The target is a DUF3850 domain-containing protein from Aeromonas.

Target sequence: MHHELKILPRYFQPVLDGAKPFEIRDNSDRNFQEGDTVTLKEWNGTRYTGRAAKLQITYVTDYAQQPGFVVFGMKAIEDRTGRPSKEEVELLAAALTAQAKELRDCGPDEWKSVSDMVEGALNNIRFDMKEGACSTN

Starting binder, a minibinder: GPVEEIKKIARDLVEAGKNGDTKAAADALEKLMERAVEFRFKGNPSEKELREVIEFLKELLESEEFKKIPPEIREAIRKLYEFIIAVYRYN

Here is the predicted structure of the unmutated complex.
């Protein structure tokens, strides 16, 4: 089963950092189980920020919880943050460099192609470069 | 050093673009990308060096010379500089 959950920025960053490999959630209408997948979508109280993490539930317990609540442990599946690794950024930059080399042999339409490709790459990186995340929410 | 080399190539790119010299601009763009990316991932730059490159590229984006670059080349260079800045800030 797959679950989509909102998470405030204050609690989301520790998940990305690996410091918070768990969630405490109302399970009364979800039935969280070991092996289920979860997408945590960062929500600042008024809108989704665009950051998300994909995880798999590794352990579930209701020990010492209020009725209907569970604690579940979790681990990253593929891309915990939805952002590229430093290695992926380096590969992206290498691809752009290769495209730039082809400009010398082609006409002016290649400048637009390079511009569009760089814009796509930039959007991947800028998504992860948000500063000033709300500390109160 | 690497910072001064990167700065020189970045100014050469703006100059070539300003002159409409698409071949020189493409050569400079390739060199800039190669050297800037190599320094960022293999050159072990200090925080000061990262900031110095970032601020220099920002300064070029605001320059009068940059405004003289033909629009299609200018937009490509703008996005390239913004990409390098983002890469240099990427943690």
């Amino acid at each position: 089963m797959h679950h989509e959950l909102k998470i405030l920025p204050r609690y989301f960053q520790p998940v990305l950092d690996g410091a918070k490999p768990f969630e405490i959630r109302d399970n009364s209408d979800r039935n969280f189980q070991e092996g289920d997948t979860v997408t945590l979508k960062e929500w600042n109280g008024t809108r989704y920020t665009g950051r998300a993490a994909k995880l798999q539930i590794t352990y579930v317990t209701d020990y010492a919880q209020q009725p209907g609540f569970v604690v579940f442990g979790m681990k990253a599946i593929e891309d915990r943050t939805g952002r590229p690794s430093k290695e992926e950024v380096e590969l992206l930059a290498a691809a752009l460099t290769a495209q730039a080399k082809e400009l010398r042999d082609c006409g002016p339409d290649e400048w637009k192609s390079v511009s569009d490709m760089v814009e796509g790459a930039l959007n991947n990186i800028r998504f992860d470069m948000k500063e000033g995340a709300c500390s109160t929410n | 050093g690497p910072v001064e080399e990167i700065k020189k190539i970045a100014r050469d790119l703006v100059e070539a673009g300003k002159n409409g010299d698409t071949k020189a601009a493409a050569d400079a763009l390739e060199k800039l990308m190669e050297r800037a990316v190599e320094f960022r991932f293999k050159g072990n730059p200090s925080e000061k060096e990262l900031r110095e490159v970032i601020e220099f590229l920002k300064e070029l984006l605001e320059s009068e010379e940059f405004k003289k670059i033909p629009p299609e080349i200018r937009e490509a260079i703008r996005k390239l500089y913004e990409f390098i800045i983002a890469v240099y800030r990427y943690n």

The structures and binding outcomes below are all computed; none has been measured in a laboratory.

## Positions 30 and 42

On the binder's helix 2, Glu30 packs against the target's Lys101 and forms a salt bridge with its Arg104, while Lys42 pairs with the target's Glu90. What happens with aspartate in place of Glu30 and leucine in place of Lys42?

Prediction: the design ranks worse, and the starting binder remains the working design. The model gives no trustworthy pose, so new contacts can't be read. Leucine has no charge to offer Glu90, which may contribute, but the two replacements aren't separated.

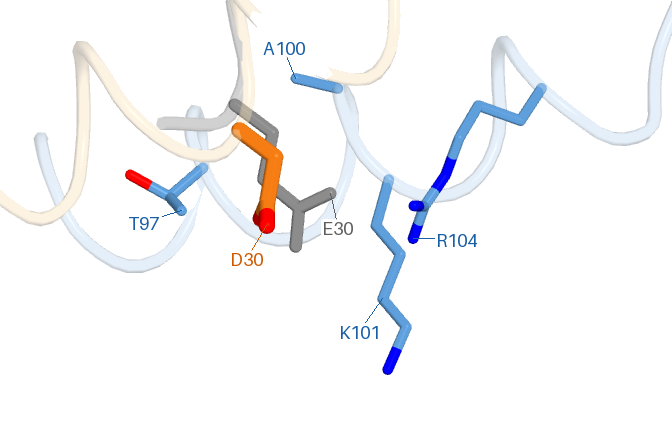
Aspartate in place of the binder's Glu30, with the old side chain gray, the new one orange and target residues Thr97, Ala100, Lys101 and Arg104 blue. Here and below, any dashes link polar atoms that lie close in one sampled model; the discussion ignores those that don't recur across predictions.

## Position 72

Glu72, on the binder's helix 5, only grazes the target's Trp111. Does tyrosine in place of Glu72 help?

Prediction: yes, this design ranks better and becomes the working design, carrying Tyr72 forward. The tyrosine packs against the target's Pro108 and Trp111. Elsewhere, binder Lys23 gains a salt bridge with target Asp105. An aromatic ring probably suits this greasy pair better than a charged side chain does.

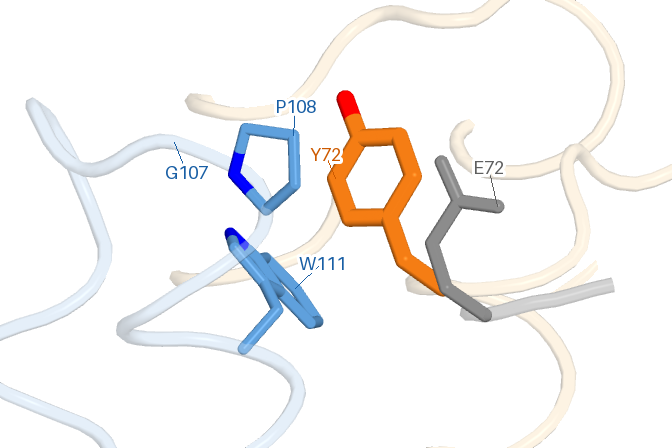
Tyrosine in place of the binder's Glu72, beside target residues Gly107, Pro108 and Trp111.

## Positions 89 and 90

Near the end of helix 5, Arg89 has no steady target contact. Its neighbor Tyr90 packs against the target's Arg83, Ser85, Lys86 and Val89, and its side chain hydrogen-bonds to the backbone of Pro84. What do glutamate in place of Arg89 and phenylalanine in place of Tyr90 do?

Prediction: together they are predicted to weaken binding, so the working design stands. Phe90 still packs on Pro84, Ser85, Lys86 and Val89, but the hydrogen bond is gone, as expected without a hydroxyl. That loss may matter, though the charge reversal at 89 can't be ruled out.

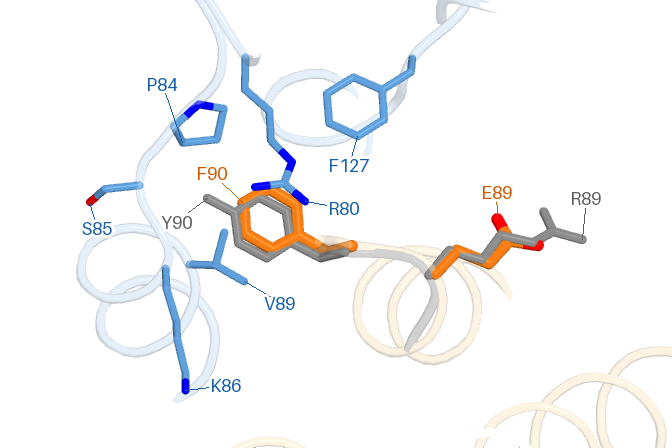
Phenylalanine in place of the binder's Tyr90 and glutamate in place of Arg89, with target residues Arg80, Pro84, Ser85, Lys86, Val89 and Phe127.

## Positions 23 and 75

Binder Lys23 holds its salt bridge with target Asp105, and Glu75 just brushes target Ser115. Can the design take tyrosine in place of Lys23 and glutamine in place of Glu75?

Prediction: it ranks about the same, and the working design is kept. Tyr23 gives up the salt bridge and packs against the target's Arg104 instead; Gln75 still only brushes Ser115. The new packing may roughly offset the lost charge pair.

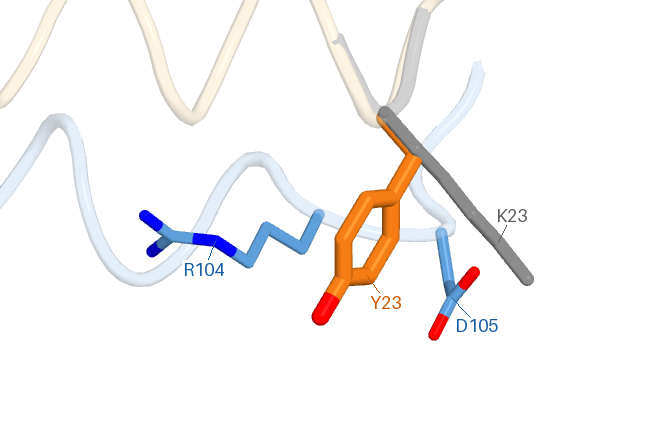
Tyrosine in place of the binder's Lys23, near target residues Arg104 and Asp105.

## Positions 23 and 59

Now tyrosine in place of Lys23 returns, this time with lysine in place of Glu59, a helix 3 residue with no steady target contact. Does the new partner change the answer?

Prediction: the ranking is again level, and the working design carries on unaltered. Tyr23 packs on target Arg104 as before, and Lys59 touches nothing steadily. Position 23 seems to tolerate either a charge pair or an aromatic ring.

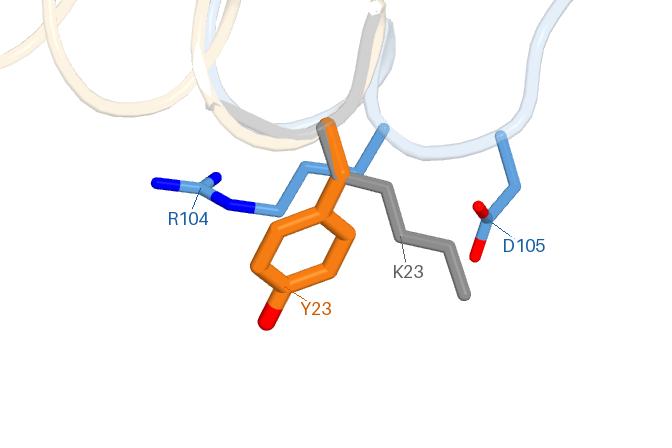
Tyrosine in place of the binder's Lys23, shown with target residues Arg104 and Asp105.

## Position 30

Binder Glu30 still packs on target Lys101 and pairs with Arg104. If methionine comes in place of Glu30, alone, does extra greasy contact make up for the charge?

Prediction: no, the design ranks worse and is set aside. Met30 packs against the target's Thr97, Ala100 and Lys101, more residues than before, yet the salt bridge is gone. Beside two positively charged target residues, the negative charge is probably worth more than the added packing.

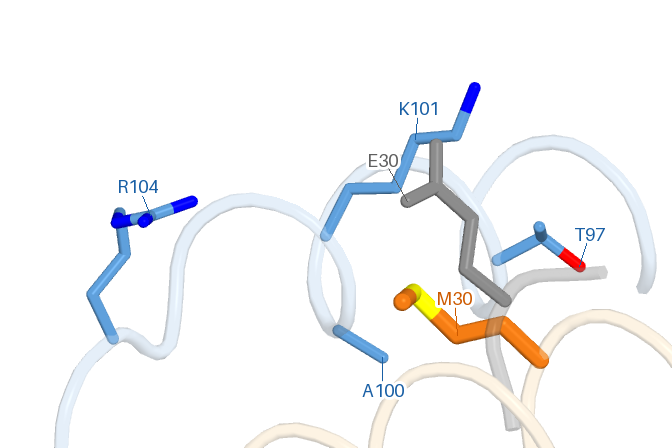
Methionine in place of the binder's Glu30, facing target residues Thr97, Ala100, Lys101 and Arg104.

## Positions 72 and 79

Binder Tyr72 packs on target Pro108 and Trp111; Lys79, further along helix 5, packs on Val118 and Glu119. What follows from methionine in place of Tyr72 and tyrosine in place of Lys79?

Prediction: binding is predicted to weaken greatly, and the working design is retained. With no reliable pose, the contacts explain nothing directly. One possible factor is that Tyr79 lacks the positive charge that suits target Glu119, but the edits came as a pair.

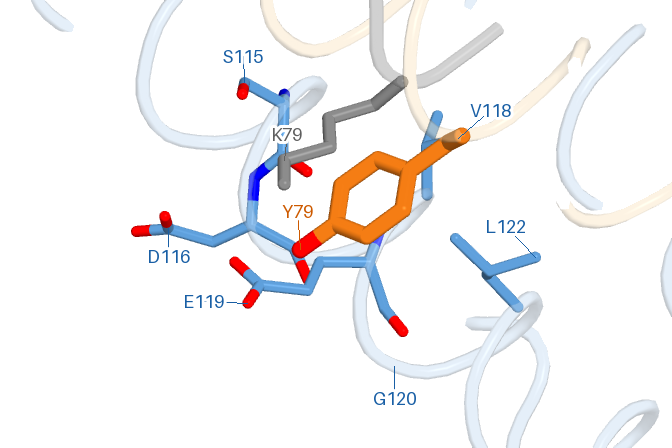
Tyrosine in place of the binder's Lys79, with target residues Ser115, Asp116, Val118, Glu119, Gly120 and Leu122.

## Positions 26 and 37

On helix 2, binder Ala26 packs against the target's Leu103, Arg104 and Trp111, and Val37 packs against Ala93. Is there room for threonine in place of Ala26 and tryptophan in place of Val37?

Prediction: this design ranks far worse and is not carried forward. The modelled complex can't be trusted in detail. Both newcomers are larger than what they replace, so crowding is a fair suspicion, with the blame unassigned.

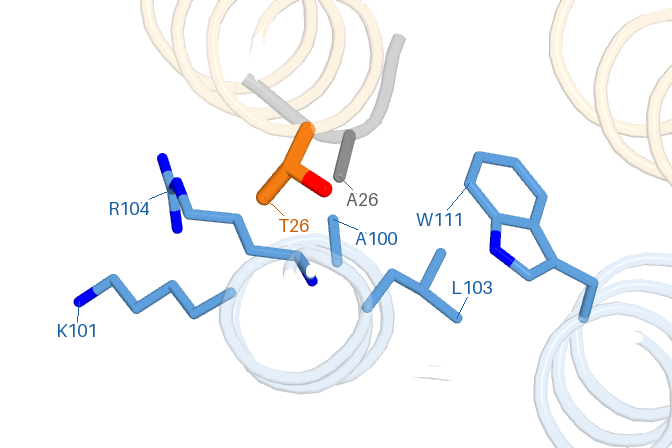
Threonine in place of the binder's Ala26, near target residues Ala100, Lys101, Leu103, Arg104 and Trp111.

## Positions 26, 30 and 90

Take three contact residues at once: Ala26 on target Leu103, Arg104 and Trp111; Glu30 on Lys101 and Arg104; Tyr90 on Arg83, Ser85, Lys86 and Val89, with its hydrogen bond to Pro84's backbone. What if glycine comes in place of Ala26, methionine in place of Glu30 and phenylalanine in place of Tyr90?

Prediction: a much worse ranking, leaving the working design in place. Again no dependable pose emerges. The set removes a charge and a hydroxyl and trims a side chain, losses that may add up.

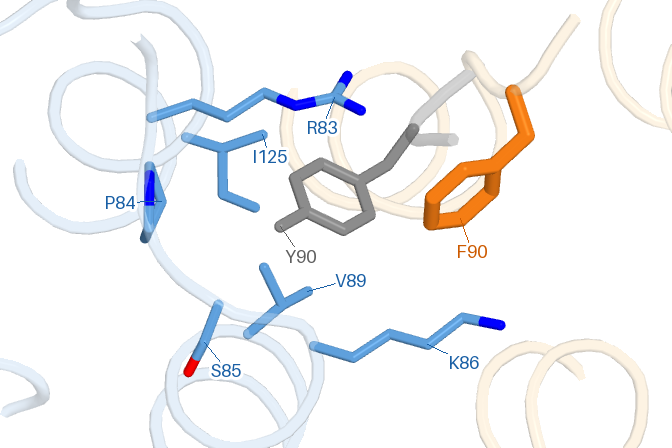
Phenylalanine in place of the binder's Tyr90, with target residues Arg83, Pro84, Ser85, Lys86, Val89 and Ile125.

## Positions 23 and 72

Binder Lys23 pairs with target Asp105, and Tyr72 packs on Pro108 and Trp111. How does the design fare with serine in place of Lys23 and glutamate in place of Tyr72?

Prediction: it ranks worse, so neither replacement is kept. Ser23 only skims Asp105, and Glu72 keeps Pro108 but loses Trp111. Uncharged serine can't form the salt bridge, and glutamate is a poorer match for an aromatic partner; either could be responsible.

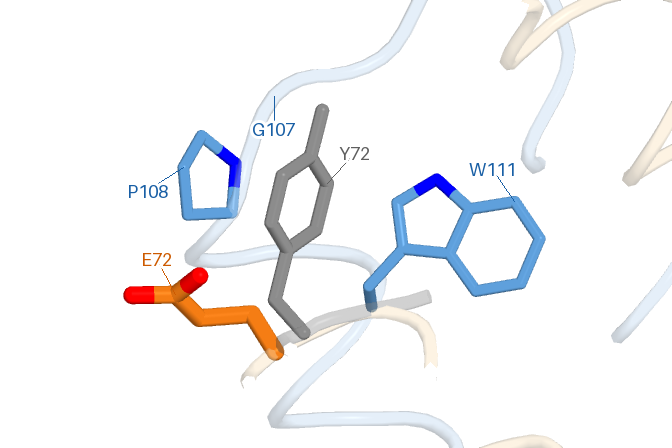
Glutamate in place of the binder's Tyr72, beside target residues Gly107, Pro108 and Trp111.

## Position 26

Glycine in place of Ala26 now stands alone. The alanine packs on target Leu103, Arg104 and Trp111. Does so small a trim matter?

Prediction: it does, since the design ranks worse and Ala26 stays. Gly26 merely grazes Trp111, and the salt bridge between binder Lys23 and target Asp105 disappears too. With no side chain, glycine likely gives up useful packing in this setting.

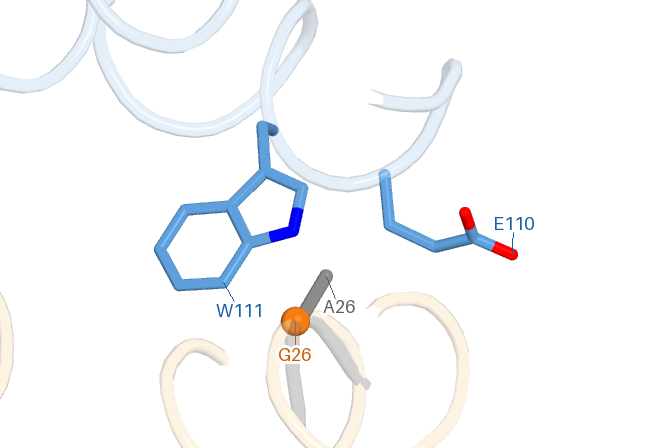
Glycine in place of the binder's Ala26, near target residues Glu110 and Trp111.

## Positions 33, 72 and 91

Binder Met33 packs on target Ala93, Leu96 and Thr97; Tyr72 on Pro108 and Trp111; and Asn91, the last residue, hydrogen-bonds through its backbone to Arg83. What do threonine in place of Met33, alanine in place of Tyr72 and tyrosine in place of Asn91 achieve?

Prediction: the design ranks far better, and all three replacements enter the working design. Thr33 keeps its three contacts, while Ala72 barely reaches the target. Tyr91 packs on Arg83, Pro84, Lys86, Val89 and Ile125, and its side chain hydrogen-bonds to the backbone of Pro84. Those new contacts are a likely source of the gain, though the trio is untested separately.

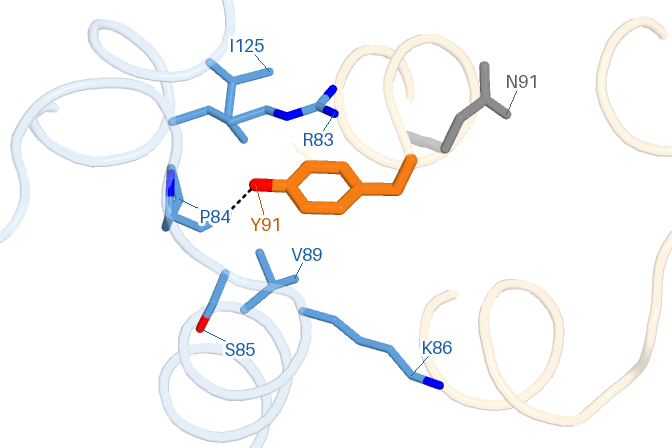
Tyrosine in place of the binder's Asn91, with target residues Arg83, Pro84, Ser85, Lys86, Val89 and Ile125.

## Positions 73 and 79

Binder Ile73 packs on target Pro108 and Trp111, and Lys79 on Ser115 and Val118. Would methionine in place of Ile73 and phenylalanine in place of Lys79 serve as well?

Prediction: far from it; binding is predicted to weaken greatly, and the working design holds. No credible pose is available. Phenylalanine, like the earlier tyrosine, removes the positive charge at 79, a plausible but unproven cause.

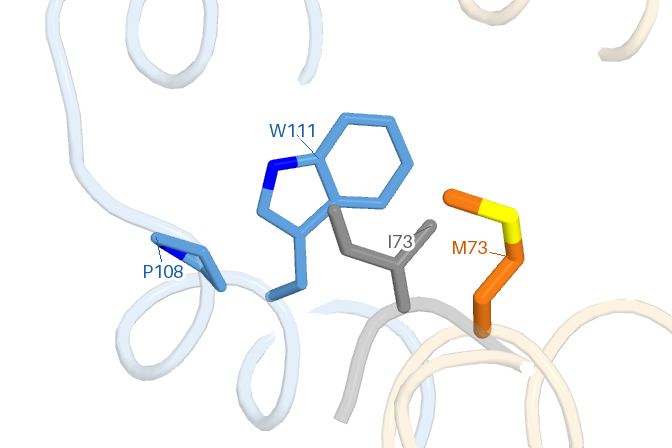
Methionine in place of the binder's Ile73, beside target residues Pro108 and Trp111.

## Position 72, revisited

Binder Ala72 scarcely touches target Pro108, Asp109 and Trp111. Should tyrosine come back in place of Ala72?

Prediction: the design ranks worse, and alanine stays. Tyr72 does pack on Gly107, Pro108 and Trp111, but binder Leu29 and Ala76 lose contact with target Val114, and Ile73 loses Pro108. The larger side chain may now cost its neighbors more than it brings.

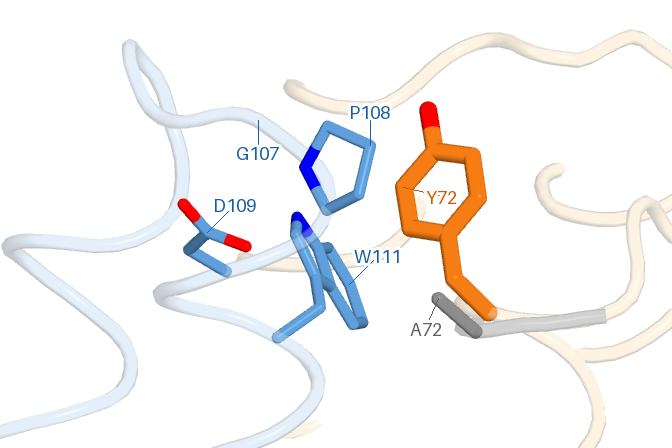
Tyrosine in place of the binder's Ala72, with target residues Gly107, Pro108, Asp109 and Trp111.

## Positions 30, 87 and 91

Binder Glu30 packs on target Thr97, Ala100 and Lys101, with a salt bridge to that lysine. Val87 packs on Val89, and Tyr91 holds its contacts around Pro84. What results from lysine in place of Glu30, tryptophan in place of Val87 and phenylalanine in place of Tyr91?

Prediction: a far worse ranking, and none of the three is adopted. The pose is too uncertain to read. Lysine at 30 would put like charges together near target Lys101, a probable contributor.

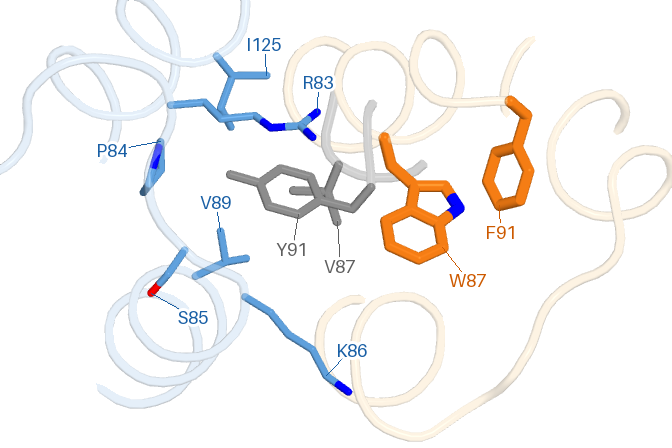
Phenylalanine in place of the binder's Tyr91 and tryptophan in place of Val87, with target residues Arg83, Pro84, Ser85, Lys86, Val89 and Ile125.

## Positions 30, 37 and 82

Lysine in place of Glu30 appears again, now with isoleucine in place of Val37, which packs on target Ala93, and aspartate in place of Glu82, which pairs with target Arg126. Is this company any kinder?

Prediction: no, the design again ranks far worse, and the working design is unchanged. There is no confident structure to examine. Charge repulsion at position 30 remains a reasonable suspect, not an isolated one.

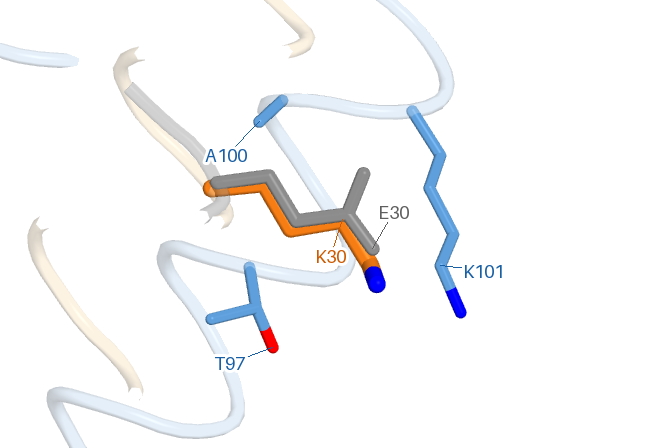
Lysine in place of the binder's Glu30, facing target residues Thr97, Ala100 and Lys101.

## Positions 75, 82 and 91

Binder Glu75 grazes target Ser115, Glu82 pairs with Arg126, and Tyr91 packs around Pro84 with its hydrogen bond. What becomes of leucine in place of Glu75, aspartate in place of Glu82 and phenylalanine in place of Tyr91?

Prediction: hardly any change in rank, so the working design is kept as it is. Leu75 packs on Ser115, Asp82 loses its steady contact, and Phe91 keeps Pro84, Lys86 and Val89 without the hydrogen bond. Gains and losses may cancel; the aromatic ring at 91 appears to preserve much of the packing.

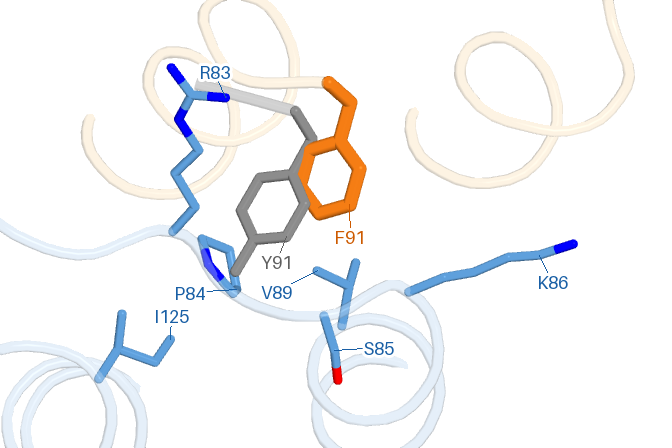
Phenylalanine in place of the binder's Tyr91, with target residues Arg83, Pro84, Ser85, Lys86, Val89 and Ile125.

## Positions 26 and 80

Binder Ala26 packs on target Leu103, Arg104 and Trp111, while Leu80 barely meets Leu96. How do glycine in place of Ala26 and tyrosine in place of Leu80 do together?

Prediction: the design ranks better, and both replacements join the working design. Tyr80 packs on target Leu96, Ala100, Val114 and Val118, and its side chain hydrogen-bonds to the backbone of Leu96. Gly26 makes only light contact. Since glycine alone ranked worse earlier, in a different background, Tyr80 is the likelier source of the gain.

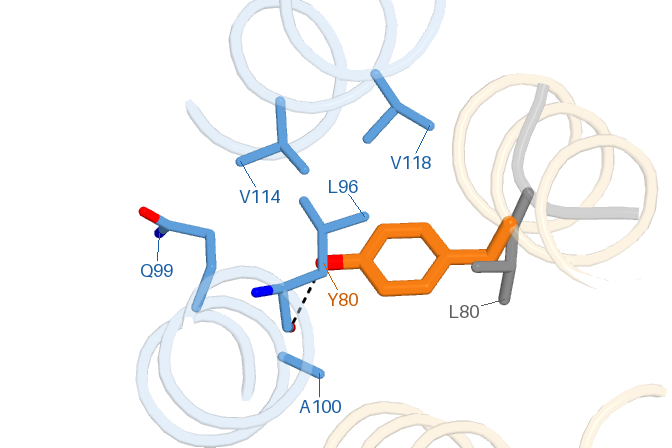
Tyrosine in place of the binder's Leu80, with target residues Leu96, Gln99, Ala100, Val114 and Val118.

## Position 26, revisited

Binder Gly26 lies lightly against target Ala100, Lys101, Arg104 and Trp111. With two positive charges nearby, is glutamate in place of Gly26 a good idea?

Prediction: the design ranks far worse, and glycine stays. No reliable pose shows why. The likeliest reading is size: a long side chain may not fit here, whatever its charge.

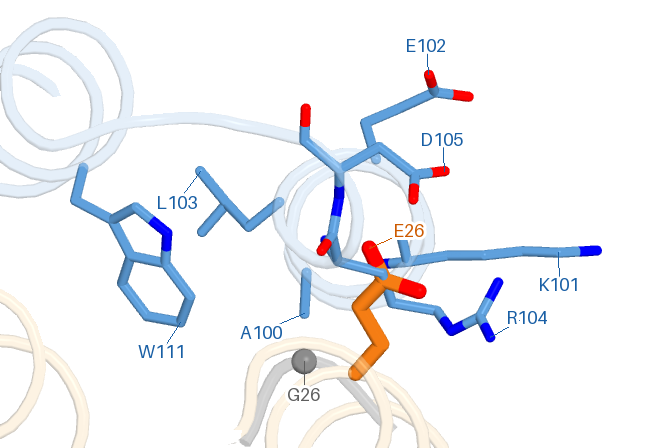
Glutamate in place of the binder's Gly26, with target residues Ala100, Lys101, Glu102, Leu103, Arg104, Asp105 and Trp111.

## The best design

The overall best is the working design with Gly26, Thr33, Ala72, Tyr80 and Tyr91. It ranks far better than the starting binder, and its modelled interface is confident.

Final binder: GPVEEIKKIARDLVEAGKNGDTKAAGDALEKLTERAVEFRFKGNPSEKELREVIEFLKELLESEEFKKIPPAIREAIRKYYEFIIAVYRYY

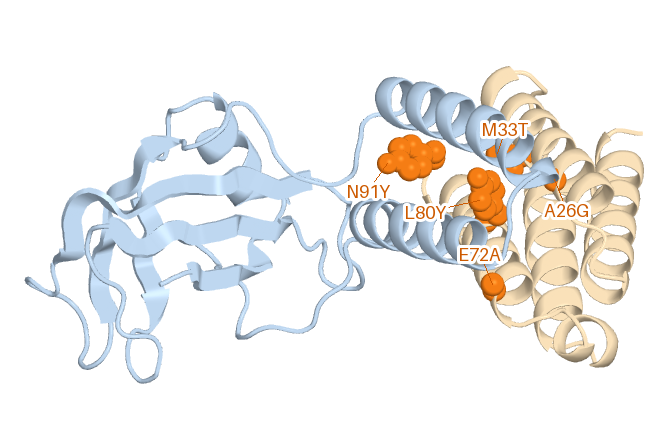
The whole final complex, with the target pale blue, the binder pale orange and the side chains that differ from the start as orange spheres.

## What this target wants from a binder

The predictions favor two helices that pack on the target's greasy surface and answer its charges at the edges. Around target Pro84, Lys86 and Val89, they favor an aromatic side chain at binder position 91; tyrosine adds a hydrogen bond, though phenylalanine held level in a mixed trial. At position 80, tyrosine suits the patch formed by Leu96, Ala100, Val114 and Val118.

Near target Lys101 and Arg104, glutamate at position 30 is favored. Methionine alone ranked worse there, and lysine appeared only in designs that fell far behind. Lysine at 79 looks worth keeping, since both aromatic replacements came with large losses, always alongside another edit. Position 23 accepts lysine or tyrosine.

Keep position 26 small: alanine or glycine, depending on the surroundings, with larger side chains best avoided. Near target Trp111, Ile73 and Ala76 supply packing in the final model. The best choice at 72 depends on context, as tyrosine helped early but ranked worse than alanine later. More contacts, then, don't guarantee a better predicted design.